# Side-chain replacements in a minibinder against phosphoglycolate phosphatase

The target is phosphoglycolate phosphatase from Alphaproteobacteria.

Target sequence: MRAILRAVLFDLDGTLIHSLPDLVAAVNRMLAAEGRPALESEAIKAMVGDGADALVSRAFAASGGLPGPEVGPYLDRFMADYEPRSAETTRPWPGVVETLEELRRRGLALAVCTNKPRAATHEVLGALGLAEYFHVVVASDDAPAIKPDPAHVRVILERLGVSADAAVMVGDSINDILSARRAGVRSVALSFGYAHGPVEALGADRVIHRFDQLPDALADLYP

Starting minibinder: KKFKDLSKEEREKLKAILKITMAYNANEMLKLIDMIEEVKKKSDDDDDDDDDDDDEEEIQMLINYLAALMFEYPEQIKTWDQLQ

In silico complex, binder last:
Amino acid sequence: MRAILRAVLFDLDGTLIHSLPDLVAAVNRMLAAEGRPALESEAIKAMVGDGADALVSRAFAASGGLPGPEVGPYLDRFMADYEPRSAETTRPWPGVVETLEELRRRGLALAVCTNKPRAATHEVLGALGLAEYFHVVVASDDAPAIKPDPAHVRVILERLGVSADAAVMVGDSINDILSARRAGVRSVALSFGYAHGPVEALGADRVIHRFDQLPDALADLYP
Amino acid sequence: KKFKDLSKEEREKLKAILKITMAYNANEMLKLIDMIEEVKKKSDDDDDDDDDDDDEEEIQMLINYLAALMFEYPEQIKTWDQLQ
């Protein structure tokens, strides 16, 4: 009756990697190019998670409004600036590499499920040596709708050939928990990521406070 | 006063305050309010009783998280009291 765990899906920013310093630097370079003061890291942290266009729009809204009639040109410039610098200070959270190696040794399929654009996603995974762990990577450009829509999760499940009850989503925001729930996938929330509110209120099946706790949390969900 | 007990007019006032406040987690609160309204609208348009149970559980989950965000940032609550 009980399913066997076969796959683990991971959010990227705030879950696998501490990317905020490089994102803050890129946002503040964008603002400086328009003659605007820098935003604080905590303010920019609150803007992350809903895709790059939301990040750019929110940053300008917090600093005097969009400089022109459309966000597109500013988004293009932001991404062209950010992508080659996306791994300058970005590093995996403590315990990530060791945990991914352990899960791979257990024969689990691993996937990335992110609202980050495809080019930046592959750039940072490649630069950090993380790409080899993942059987499937679904970025914002790879599915019809971004999280919290279940489309990212469903694409991953289809490509892996894994049923929803045999997969777990690991993330740090309502986007991760809700997209998993809508796809029938159990979830683990991280307390040390970029969540905008208290992790305990997200409604995840489990909460962990260090990445190396993930194997035990998975065993609790699939005894 | 709980979010589920707000009138449509009161919800629109809350949204307007959040948009001009641009407080720390205002974007997340606006997103959650829109999600709650979207799920409620979808549920009202659909007569399938099975979907109503799932939709109501999702709505309650979103309301609980919205309440947790609002409790953490009492300046939004203070502004709400000023509208009363």

All structures and binding effects described here are computed predictions, not measurements.

## K4→D, Y24→H and N25→V

With K4→D, Y24→H and N25→V in the starting binder, predicted affinity falls. The pose shifts: binder Y24 lay against target E42 and A43, whereas H24 meets A46 and H196. Binder N27 leaves target R58, and binder K31 loses its hydrogen bond to target N175. Neither loop position 4 nor V25 holds a steady contact. The starting design remains the parent.

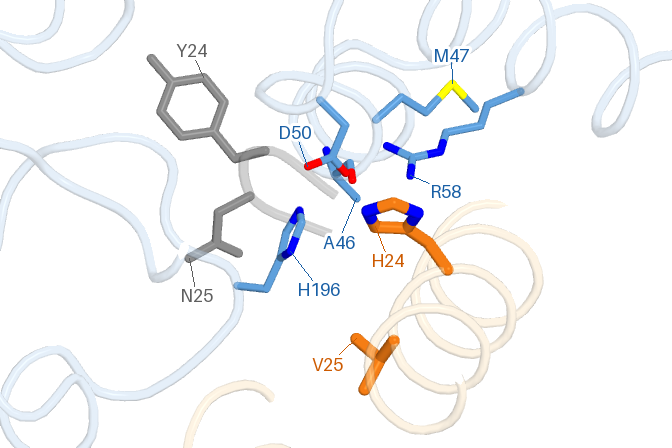
Y24→H and N25→V near target A46, R58 and H196, with the old binder laid onto the new pose; old side chains are gray, new ones orange and target residues blue. Dashes in these pictures mark polar contacts in a single prediction; a bond that most other predictions lack is treated as absent in the text.

## I17→T and M35→W

The pair I17→T and M35→W leaves predicted affinity about the same. The larger tryptophan keeps methionine's contact with target P148 and also reaches I174 and L178, while binder L69 loses touch with target G197. Position 17 stays clear of the target. The added nonpolar contact brings no evident net gain, and the parent is unchanged.

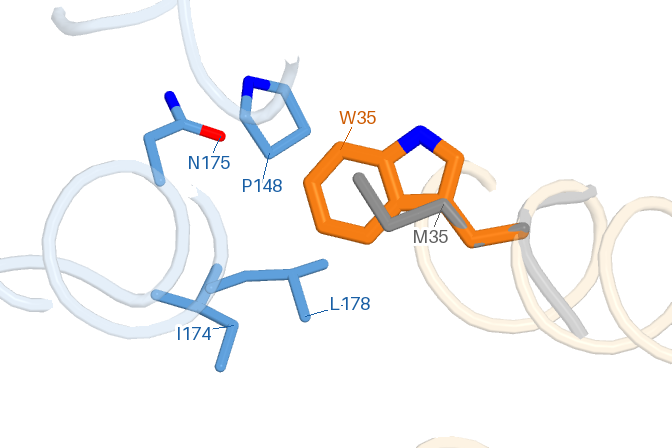
M35→W beside target P148, I174 and L178.

## E28→M and L69→G

Together, E28→M and L69→G are predicted to weaken binding greatly, and no reliable pose emerges. In the parent, binder E28 hydrogen-bonds to target H196, and binder L69 rests on target H196 and G197. Methionine cannot make the same bond, and glycine removes a side chain and tends to destabilize helices, so either could be responsible. Both are discarded.

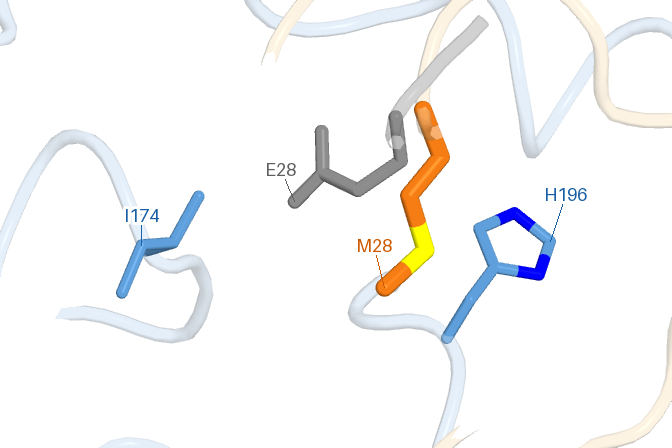
E28→M near target I174 and H196.

## M22→Y and N27→Q

Predicted affinity holds steady with M22→Y and N27→Q. Binder position 22 has no lasting target contact in either form. Q27 lies against target R58 as asparagine did, so lengthening the neutral amide appears to change little. The parent stays.

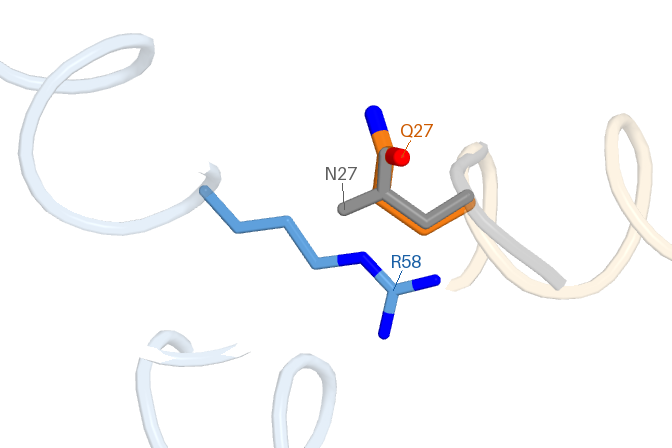
N27→Q beside target R58.

## N25→V

On its own, N25→V is predicted to weaken binding. Binder N25 only grazes target H196, and valine loses even that. The first helix also rearranges its contacts: binder K13, I17 and I20 gain contacts at target E40 and A43, while binder Y24 leaves target E42 and binder N27 leaves target R58. Position 25 may influence how this helix sits. The replacement is dropped.

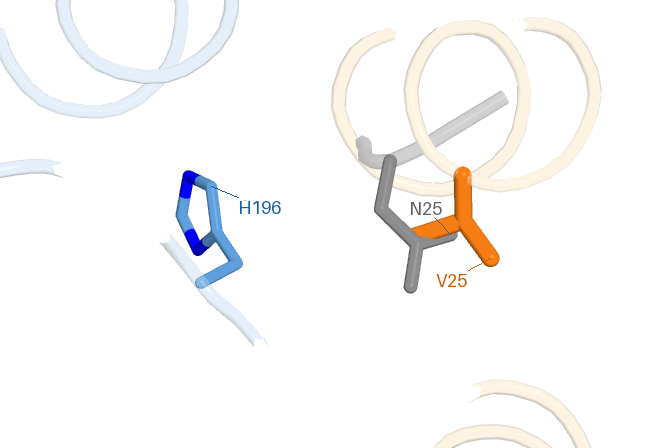
N25→V near target H196.

## E28→R and E58→D

Predicted affinity falls sharply with E28→R and E58→D, and the complex cannot be modelled with confidence. Arginine might seem to suit the nearby target D50, but it displaces the glutamate that bonds to target H196. On the second helix, aspartate may be too short to reproduce binder E58's salt bridge with target R182 and its packing against L178. The two effects cannot be separated, and neither replacement is kept.

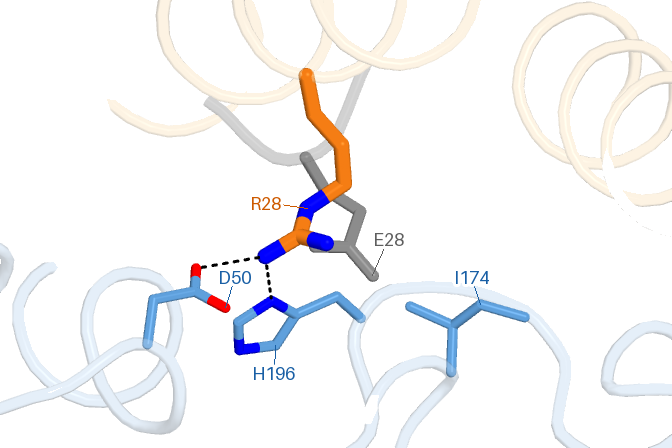
E28→R near target D50, I174 and H196.

## M35→W, V39→I and E72→Q

With M35→W, V39→I and E72→Q, predicted affinity rises. Binder W35 again spans target P148, I174 and L178, while I39, like valine, only brushes target R182. Binder E72 made glancing contact with the target's H196–P198 loop; Q72, whose amide can donate a hydrogen bond, engages the backbone of H196. Binder E28 no longer packs against that histidine. Since tryptophan gave no net gain alongside I17→T, the new bond is a plausible contributor, though it is not tested alone. This design becomes the parent.

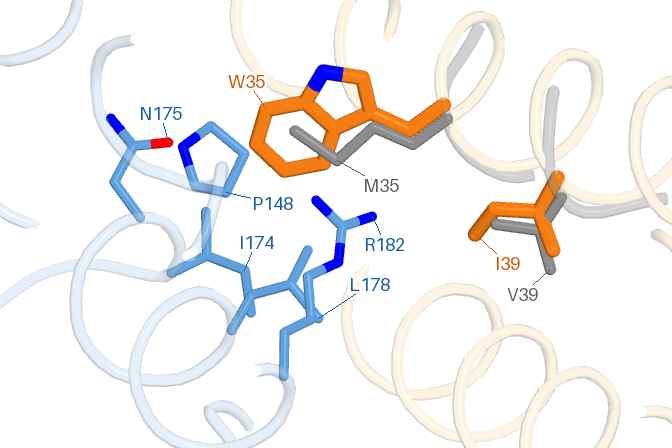
M35→W and V39→I near target P148, I174, L178 and R182.

## E57→R and M61→L

Combining E57→R with M61→L is predicted to weaken binding. Binder E57 formed a salt bridge with target R181, which the positively charged R57 scarcely meets. Flexible M61 lay against target L178, whereas branched leucine only skims I174, R181, L202 and G203. Both charge mismatch and looser packing may contribute. The parent is retained.

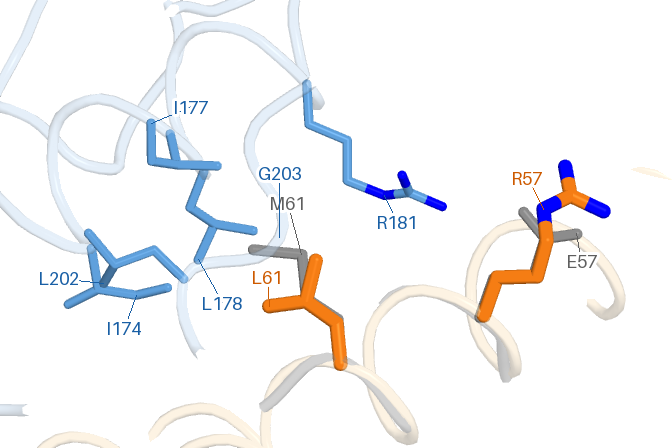
E57→R and M61→L near target I174, L178, R181 and L202.

## K31→R

Predicted affinity falls with K31→R, although the charge is conserved. Arginine keeps lysine's salt bridge to target D50 and hydrogen bond to N175, but loses the packing against D50 and comes close to the positive target R58. The bulkier guanidinium group probably fits this site less well. Lysine stays.

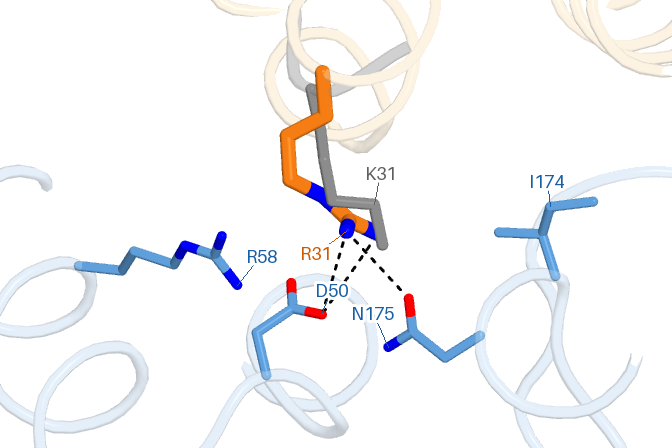
K31→R among target D50, R58 and N175.

## K31→E and L69→M

A large fall in predicted affinity follows K31→E and L69→M, with no dependable pose. Glutamate puts a negative charge where binder K31 paired with target D50, making repulsion a likely cause. The exchange of binder L69, which rested on target G197, is chemically milder but cannot be excluded. Neither is carried forward.

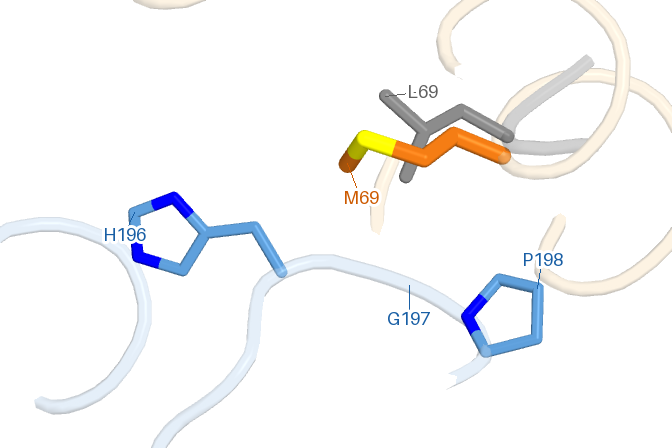
L69→M near target H196, G197 and P198.

## P74→A

The single replacement P74→A is predicted to strengthen binding. Neither residue makes steady contact with the target, so the effect is presumably indirect: alanine suits a helix better than proline and may help the binder's second helix settle. On the first helix, binder K13 gains a salt bridge with target E40 and binder I17 packs against E40, while binder Y24 leaves target E40, E42 and A43. This design is the new parent.

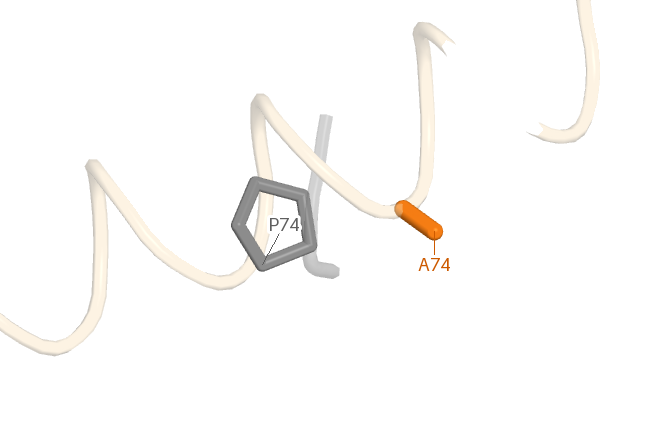
P74→A, with no target residue close enough to be drawn.

## I17→T and N27→E

Predicted affinity rises with I17→T and N27→E. Binder N27 has no steady contact in the parent, but E27 forms a salt bridge with target R58. The smaller, more polar T17 keeps isoleucine's contacts with target E40 and E42 and adds A43, and binder L69 regains target H196. The charge pair is an attractive explanation, though either replacement may contribute. Both pass into the parent.

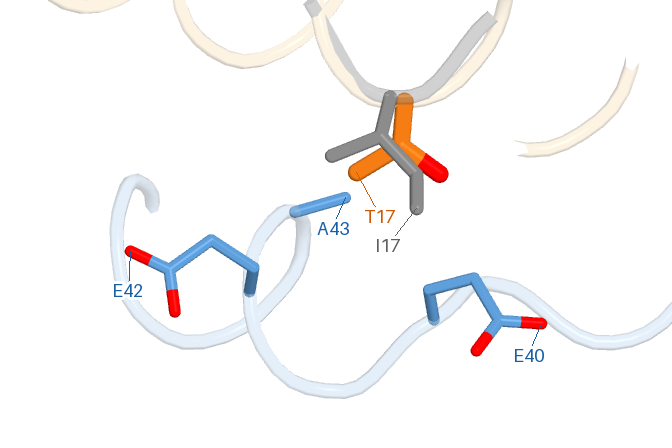
I17→T beside target E40, E42 and A43.

## T17→N, I20→P and E57→T

The combination T17→N, I20→P and E57→T is predicted to weaken binding. Binder N17 gives up threonine's packing and only grazes target E42. P20 keeps target A43 but loses A62, and may distort the helix; binder K13 also parts from target E40. T57 touches target R181 without glutamate's salt bridge. Any of these losses could matter, and the parent stands.

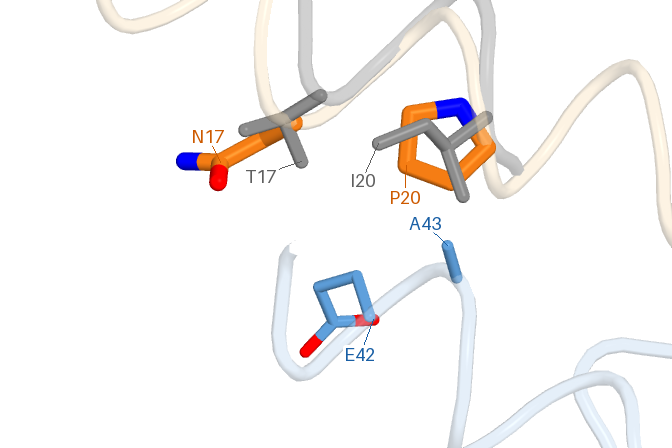
T17→N and I20→P near target E42 and A43, with the old binder laid onto the new pose.

## N25→T, M61→I and Y65→L

Little change in predicted affinity accompanies N25→T, M61→I and Y65→L. Binder T25 loses asparagine's hydrogen bond to target H196, and I61 trades target L178 for G203 while keeping R181. L65 preserves tyrosine's packing on target I174, A201 and L202, but not its bond to the G197 backbone. Binder Q72 switches from target H196 to that backbone, and binder L62 reaches target I174, perhaps compensating. The parent is kept.

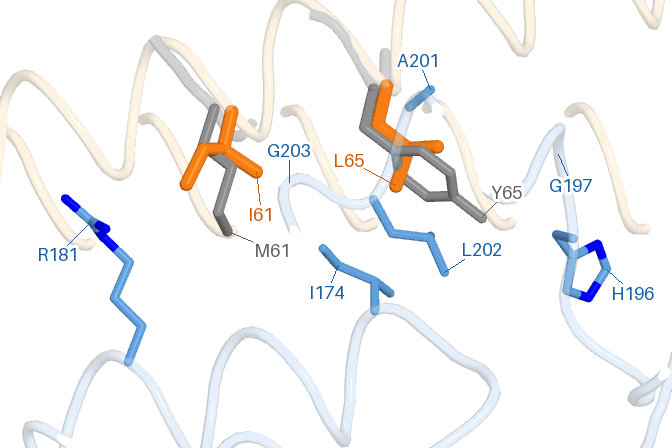
M61→I and Y65→L near target I174, R181, A201 and L202.

## E57→D

Shortening the side chain by E57→D leaves predicted affinity essentially unchanged. Aspartate keeps the negative charge but makes only marginal contact with target R181, suggesting that the salt bridge itself is dispensable. The parent retains glutamate.

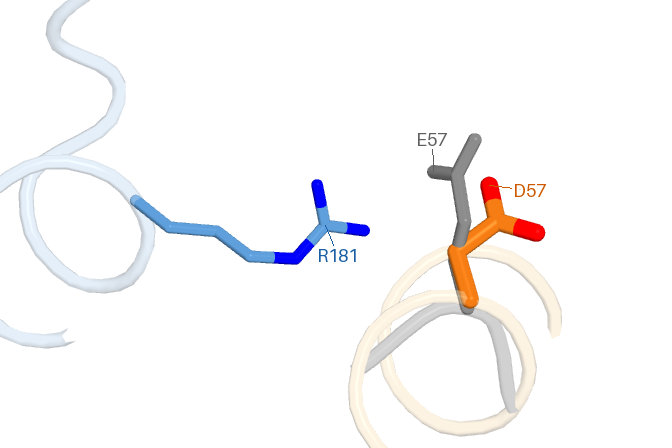
E57→D near target R181.

## T17→R

With T17→R, predicted affinity falls. Arginine forms a salt bridge with target E40 and still touches E42, but loses threonine's packing on E40 and A43. Meanwhile, binder K13 loses its own bridge to target E40. The new charge pair seems merely to supplant an existing one at the cost of close fit, and threonine stays.

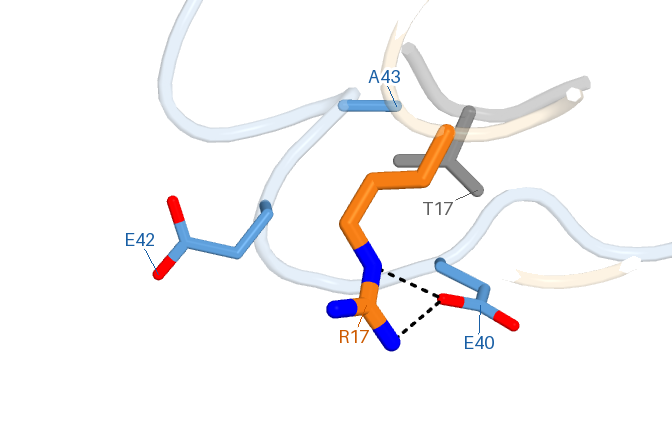
T17→R beside target E40, E42 and A43.

## E27→A and Y65→S

E27→A and Y65→S together are predicted to weaken binding. Alanine removes the salt bridge to target R58. Serine hydrogen-bonds to the backbone of target A201 but gives up tyrosine's packing across I174, G197, A201 and L202. Leucine was tolerated here in another combination, so lost nonpolar bulk may matter, as may the lost charge pair. Neither replacement is adopted.

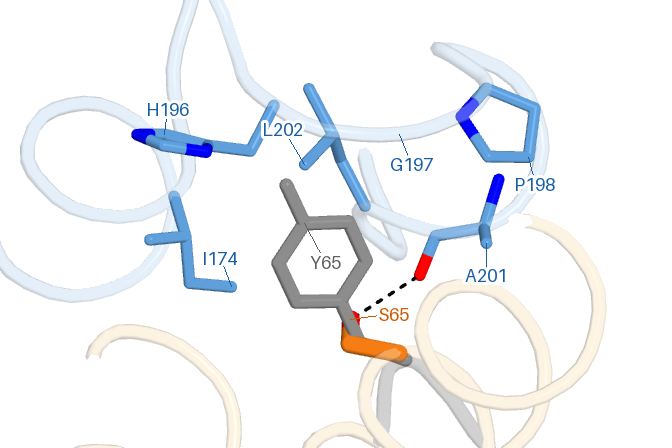
Y65→S near target I174, G197, A201 and L202.

## What the predictions favor

The best design carries I17→T, N27→E, M35→W, V39→I, E72→Q and P74→A, and its predicted affinity is far above that of the starting binder, with a confidently modelled interface.

Final minibinder: KKFKDLSKEEREKLKATLKITMAYNAEEMLKLIDWIEEIKKKSDDDDDDDDDDDDEEEIQMLINYLAALMFQYAEQIKTWDQLQ

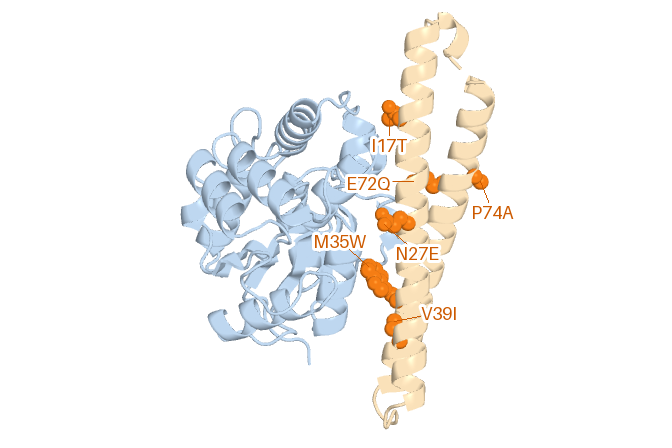
The final complex, with the target pale blue, the binder pale orange and side chains that differ from the start as orange spheres.

Along the binder's first helix, the predictions favor matched charges: K13 against target E40, E27 against target R58, and K31, in preference to arginine, against target D50. Compact T17, together with I20, T21 and Y24, covers the target helix around A43 and A46.

The target's nonpolar surface calls for substantial hydrophobic side chains: binder W35 over target P148, I174 and L178, binder M61 on target L178, and tyrosine or perhaps leucine at binder position 65 against target I174, A201 and L202. Binder N25, E28, L69 and Q72 gather around target H196. Binder E58 pairs with target R182, while position 57, facing target R181, accepts either acid. Away from the interface, alanine is favored over proline at binder position 74.

The clearest replacements to avoid are arginine at binder position 17 or 31 and valine at 25. Reversing the charge at 31 or 57, replacing E28, shortening E58, introducing P20 or G69, and shrinking Y65 to serine are also suspect, although each appears only in combinations predicted to bind more weakly.